# Reshaping a minibinder for a bacterial helix-turn-helix protein

The target is a bacterial protein of the helix-turn-helix XRE-like family.

Target sequence: MNDNNFIEELKQKREEYGVTQTRLAVACGISRTYFNQIENGIAFPSAELKQTIEKQIERFNPQEPLFLLIDYFRVRFPTTDAAKRVPREP

Starting minibinder: SELREFERIRAAFEEKIENFEEIIREFRAHLARMEAEGASPEEIRELREAIRETVREHNSLVRILRGFEAQFRRLMRERHHQ

Modelled complex:
């Protein structure tokens, strides 16, 4: 994967999951400053670090069990707004 | 079965909740090391904020799971009475 695709995918996932650069950097064992340089295309991480970042960001993904929950209610209440059956997140 | 699907979804939530608990433990261990080694006040503040944020997300998932469990029990009672 080239660095531009990696950076774009990383930024999109981080924003979707709501994880800060600080949290992800700490999880990856690097400084927030270095992480920010990676996301801005200033620093170029090794293949090993890219793999670490990709593994660690998925630890912060809260959405997978929520999708399962929405699908569960959608199947059982097809004429009802399934989102209303899912308990509110906040 | 209905129970099997409920258990599958509960297990997915519990796995993610456990992941957040592991992250919190890792961050707290890191914080203890930073404090012992005299890390800068700014680094300490940032890690403390990261911990608080992760705890809030953990607690949100727990609340959602408890709500689902309660809704599932209600649904099973309703079908039992039919």
């Amino acid at each position: 994967m080239n660095d531009n695709n990696f950076i774009e995918e990383l930024k999109q996932k981080r924003e979707e999951y709501g994880v800060t650069q600080t949290r992800l950097a700490v999880a990856c064992g690097i400084s927030r400053t270095y992480f920010n340089q990676i996301e801005n295309g200033i620093a170029f991480p090794s293949a090993e670090l890219k793999q670490t970042i990709e593994k660690q960001i998925e630890r912060f993904n809260p959405q997978e069990p929520l999708f399962l929950l929405i699908d569960y209610f959608r199947v059982r209440f097809p004429t009802t707004d399934a989102a209303k059956r899912v308990p509110r997140e906040p | 079965s209905e129970l099997r699907e409920f258990e599958r979804i509960r297990a997915a939530f519990e796995e993610k909740i456990e992941n957040f608990e592991e992250i919190i433990r890792e961050f707290r261990a890191h914080l203890a090391r930073m404090e012992a080694e005299g890390a800068s006040p700014e680094e300490i503040r940032e890690l403390r904020e990261a911990i608080r944020e992760t705890v809030r997300e953990h607690n949100s998932l727990v609340r959602i799971l408890r709500g689902f469990e309660a809704q599932f029990r209600r649904l099973m009672r309703e079908r039992h009475h039919q």

Every structure here is modelled, and every verdict on binding is a prediction drawn from those models rather than a measurement.

## Glu5Asp and Gln71Ile

The first mutant brings a predicted gain over the starting design. The binder's Asp5, though shorter than glutamate, still rests against the target's Tyr72 and forms a salt bridge with Arg76. On the binder's second helix, Ile71 replaces a polar neighbour of the target's Phe73 with a hydrophobic one, plausibly a better match for that ring. Neither change can take the credit alone, and both enter the current lead.

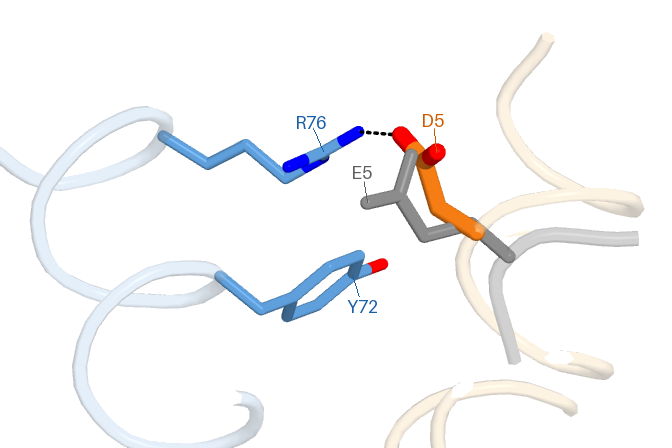
Glu5Asp beside the target's Tyr72 and Arg76, with the old side chain in gray, the new one in orange and target residues in blue. Each close-up shows one of several predicted models, with close polar atoms joined by dashes; the discussion ignores those that don't recur across predictions.

## Glu46Asp

Predicted affinity increases with Glu46Asp. Both acids lie against the target's Thr22, so the contacts offer no clear explanation, although a shorter side chain may settle more easily here. Asp46 joins the current lead.

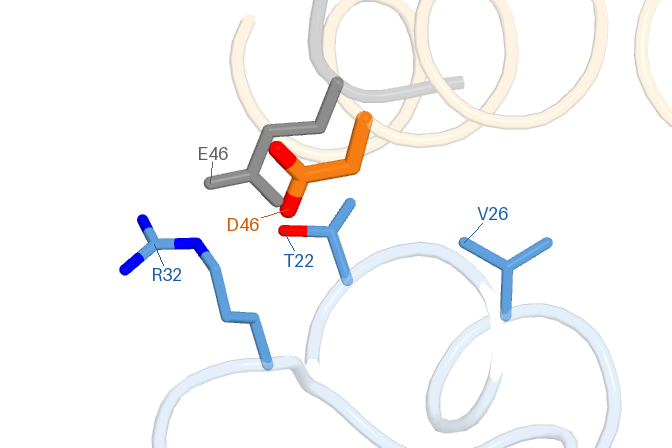
Glu46Asp with the target's Thr22, Val26 and Arg32.

## Glu22Thr, Ala50Ser and Phe68Trp

This trio produces a large predicted loss. Binder position 22 only grazes the target's Arg59 either way. Ser50 stays against the target's Arg23 but gives up the contact alanine made with Val26, while Trp68 meets the same target residues as phenylalanine: Leu69, Tyr72 and Phe73. The binder's Ile9 also loses the target's Leu69. A hydroxyl or a bulkier ring could be disturbing hydrophobic packing. All three changes are dropped.

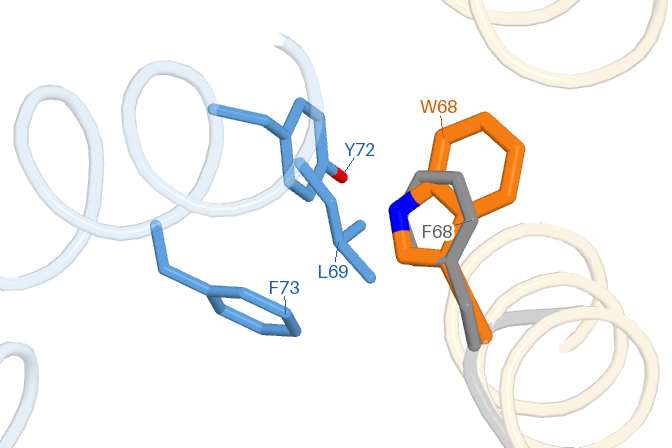
Phe68Trp among the target's Leu69, Tyr72 and Phe73.

## Glu18Ala and Glu49Gln

These changes are predicted to be tolerated, with no real gain. Binder position 18 has no lasting contact before or after, and Gln49 lets go of the target's Thr22, which glutamate touched. That contact seems dispensable. The current lead stays as it is.

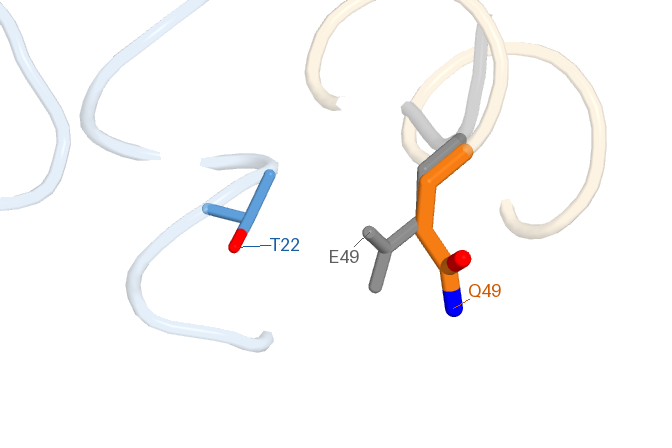
Glu49Gln near the target's Thr22.

## Ala12Met and Phe13Tyr

Predicted affinity decreases sharply for this mutant. Binder residue 12 trades the target's Pro65 for Leu68. Tyr13 keeps phenylalanine's target partners, Pro65, Leu66 and Leu69, but brings a hydroxyl to a hydrophobic patch. Elsewhere, the binder's Phe6 engages the target's Tyr72 and Phe73, Phe68 loses Tyr72, and Glu57 loses its salt bridge to the target's Arg23. The added bulk may shift the whole binder, and the pair is discarded.

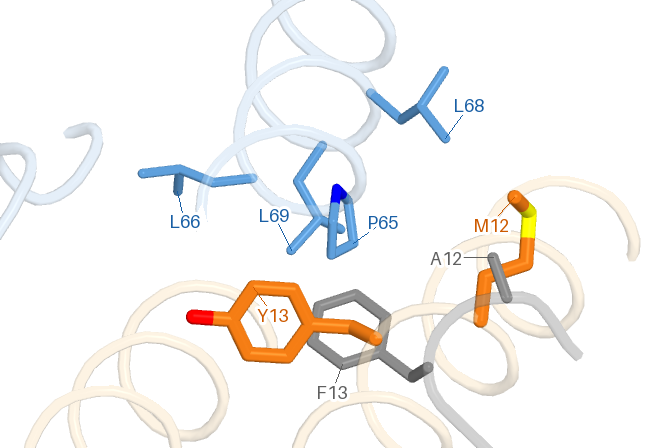
Ala12Met and Phe13Tyr with the target's Pro65, Leu66, Leu68 and Leu69.

## Phe13Trp and Glu53Ser

Together these are predicted to be severely damaging. The mutant cannot be placed reliably on the target, so its contacts are unknown. Tryptophan may be too large for the target's Pro65, Leu66 and Leu69 patch, and serine may be too short to replace glutamate against the target's Thr20 and Arg23. Neither is kept.

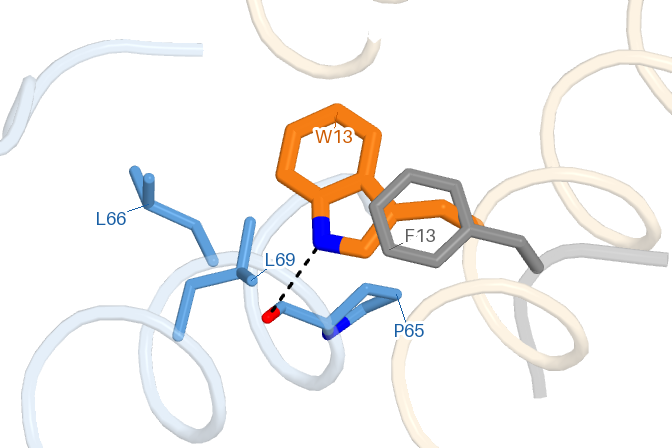
Phe13Trp with the target's Pro65, Leu66 and Leu69.

## Asn19Glu, Thr54Lys and Leu75Met

The result is a steep predicted loss. Glu19 forfeits asparagine's hydrogen bond to the backbone of the target's Arg59, as expected when a donor is removed. Lys54 abandons threonine's hydrogen bond to the target's Arg23 and reaches Phe60 instead. Met75 leans on the target's Arg76, where leucine only skimmed Tyr72 and Phe77. The binder's Phe27 also leaves the target's Val26 and Ala27. The new contacts apparently fail to repay the old, so the current lead stands.

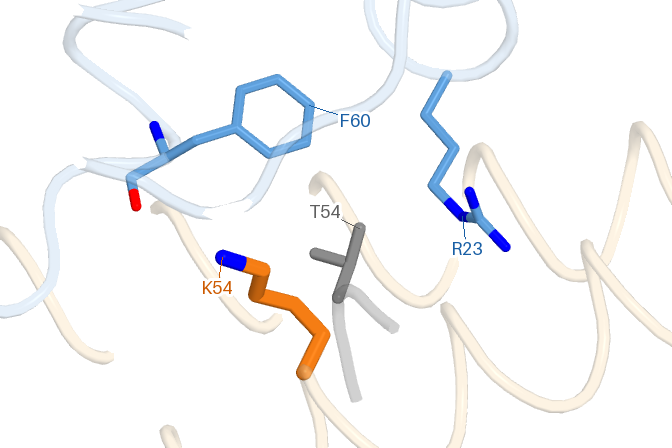
Thr54Lys with the target's Arg23 and Phe60.

## Phe20Leu and Glu53Val

Here predicted affinity falls a long way. Leu20 loses the aromatic contact with the target's Phe60 and merely brushes Arg59. Val53 remains against the target's Arg23, but has no negative charge to complement it and no longer touches or hydrogen-bonds to Thr20. Either loss could matter, and both changes are set aside.

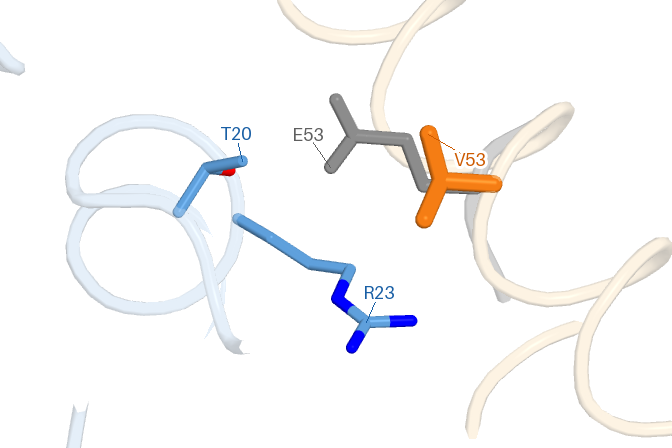
Glu53Val beside the target's Thr20 and Arg23.

## Glu53Asp

Predicted affinity is essentially unchanged. Asp53 also loses the target's Thr20, while staying against Arg23 and adding a backbone hydrogen bond to it. The Thr20 bond therefore looks optional, at least while an acid remains beside the arginine. The current lead keeps Glu53.

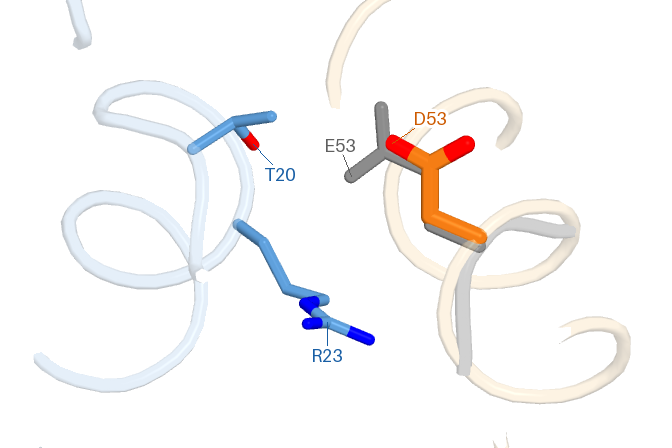
Glu53Asp beside the target's Thr20 and Arg23.

## Ile23Ala

This change is predicted to be damaging. The binder's Ile23 spans the target's Arg59 and Phe60, whereas alanine reaches only Phe60. The hydrogen bond to the Arg59 backbone also passes from the binder's Asn19 to Lys16. Isoleucine's hydrophobic bulk probably fills useful space, and it is retained.

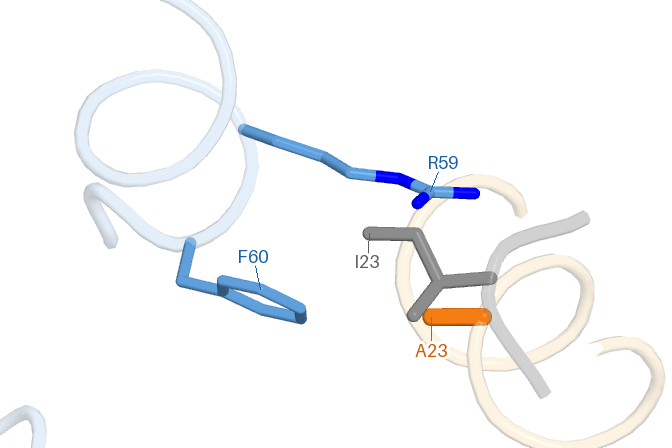
Ile23Ala with the target's Arg59 and Phe60.

## Phe6Tyr

Adding this hydroxyl is predicted to be neutral. Neither ring, on the binder's first helix, keeps a consistent hold on the target, which likely explains the indifference. Phe6 stays.

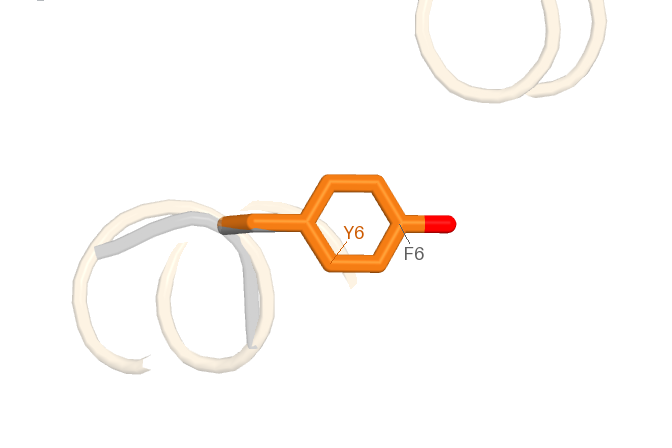
Phe6Tyr, with no target residue near enough to draw.

## Leu47Phe

A large predicted loss follows from Leu47Phe. The ring presses against the target's Val26, which leucine hardly reached, but its binder neighbours pay: Asp46 loses the target's Thr22, Ala50 loses Val26, and Glu53 loses its hydrogen bond to Thr20. Phenylalanine probably props this part of the second helix away from the target. It is not adopted.

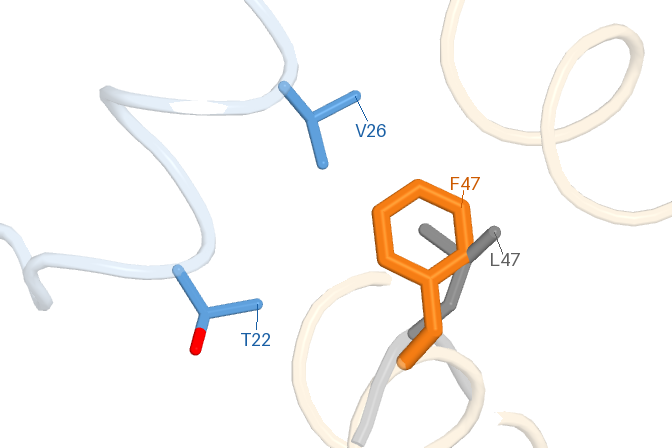
Leu47Phe with the target's Thr22 and Val26, the old binder overlaid on the new pose.

## Ala12Lys and Leu61Met

This pair is predicted to be strongly damaging. Lys12 only skims the target's Pro65 and Leu68, where alanine sat against Pro65, and Met61 loses leucine's faint contact with the target's Leu66. As in the Ala12Met mutant, the binder's Phe6 engages the target's Tyr72 and Phe73 while Phe68 loses Tyr72. The repeated pattern suggests that position 12 lacks room for a long side chain, though neither substitution is tested alone. The current lead is unchanged.

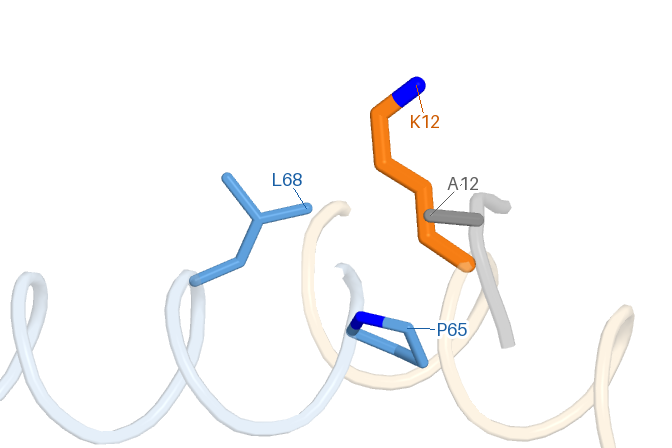
Ala12Lys with the target's Pro65 and Leu68.

## Glu15Arg, His30Leu and Leu47Val

The combination is predicted to be advantageous. Binder position 15 remains out of steady contact. Leu30 lightly touches the target's Val26, where histidine had no lasting partner, and Val47 sits properly against that valine. The binder's Glu53 adds a backbone hydrogen bond to the target's Arg23, and Ile64 picks up the target's Pro87. Compact valine may reach Val26 without the crowding suspected for phenylalanine, but its share cannot be separated. All three changes enter the current lead.

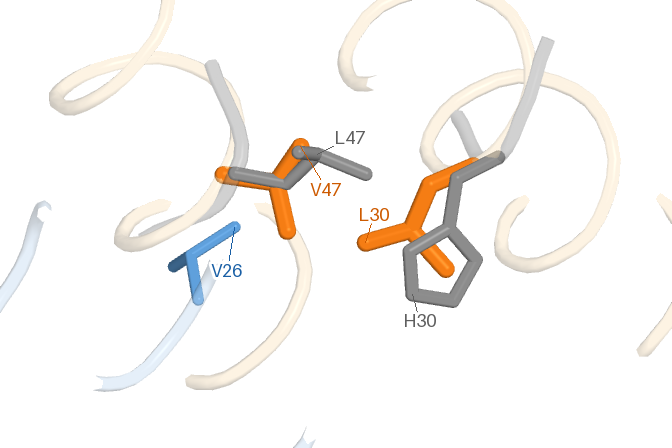
Leu47Val and His30Leu around the target's Val26.

## Phe6Tyr in the new background

Predicted affinity again holds about level. Binder residue 6 has no stable target partner in either form, and although Asp5 slips off the target's Tyr72, the cost appears negligible. The change is left out.

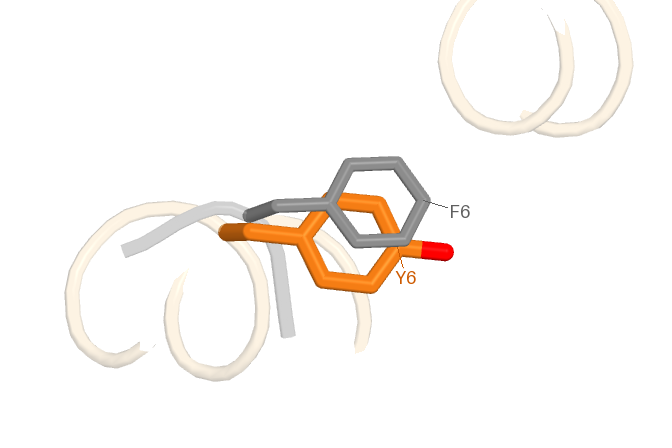
Phe6Tyr, with no target residue within drawing range.

## Ile9Val and Glu57Gln

This mutant gives a predicted loss. Val9 retains isoleucine's target partners, Leu68, Leu69 and Tyr72, with less bulk. Gln57 swaps a salt bridge to the target's Arg23 for hydrogen bonds to Arg23 and the Tyr17 backbone. Other contacts shuffle, and the binder's Asp46 loses a salt bridge to the target's Arg32. Looser packing or weaker charge pairing could be responsible, and neither change is carried forward.

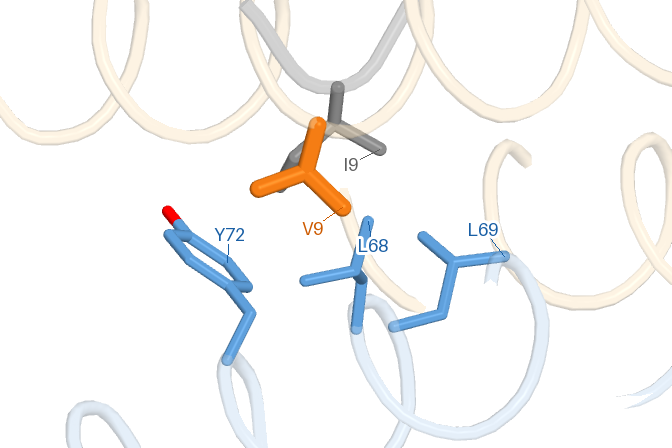
Ile9Val against the target's Leu68, Leu69 and Tyr72.

## Glu26Gln and Glu57Phe

Predicted affinity decreases markedly. Gln26 reduces a salt bridge with the target's Arg59 to a hydrogen bond, and Phe57 leaves the target's Arg23 for Pro62. Removing both acids probably costs more than the new ring contact returns. The current lead keeps its glutamates.

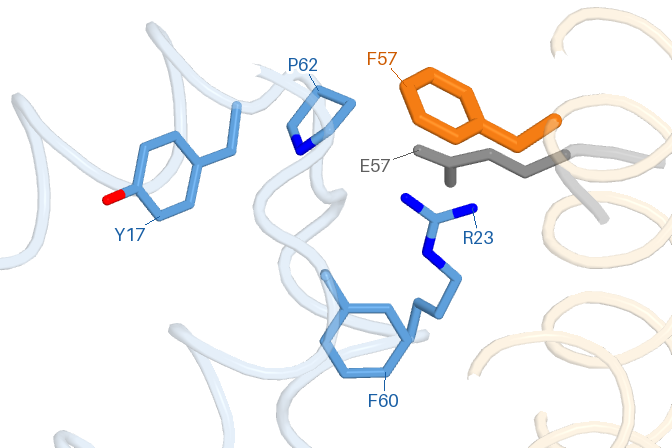
Glu57Phe with the target's Tyr17, Arg23, Phe60 and Pro62.

## The resulting design

The best design carries Glu5Asp, Glu15Arg, His30Leu, Glu46Asp, Leu47Val and Gln71Ile. It has a confidently modelled interface and a large predicted gain over the start.

Final sequence: SELRDFERIRAAFERKIENFEEIIREFRALLARMEAEGASPEEIRDVREAIRETVREHNSLVRILRGFEAIFRRLMRERHHQ

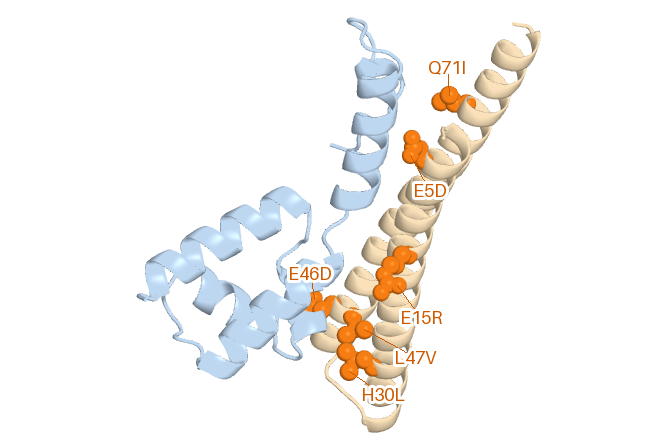
The final complex, with the target in pale blue, the binder in pale orange and side chains that differ from the start as orange spheres.

## What this target wants

The predictions favor closely fitted hydrophobic side chains. The binder's Ile9, Ala12, Phe13, Ile64, Phe68 and Ile71 cover the target stretch from Pro65 to Phe73. Binder residues Phe20 and Ile23 meet the target's Phe60, while Phe27, Val47 and Ala50 gather around its Val26.

They also favor acids facing the target's arginines: binder Glu2 and Asp5 for Arg76, Glu26 for Arg59, Asp46 for Arg32, and Glu57 with either acid at position 53 for Arg23. The binder's Lys16 and Asn19 add hydrogen bonds to the target's backbone.

The clearest things to avoid are phenylalanine at binder position 47 and alanine at 23, each predicted to be damaging alone. Long side chains at 12, larger rings at 13 or 68, a smaller residue at 20 and removal of the acids at 26, 53 or 57 also look unfavorable, though that evidence comes only from combined changes.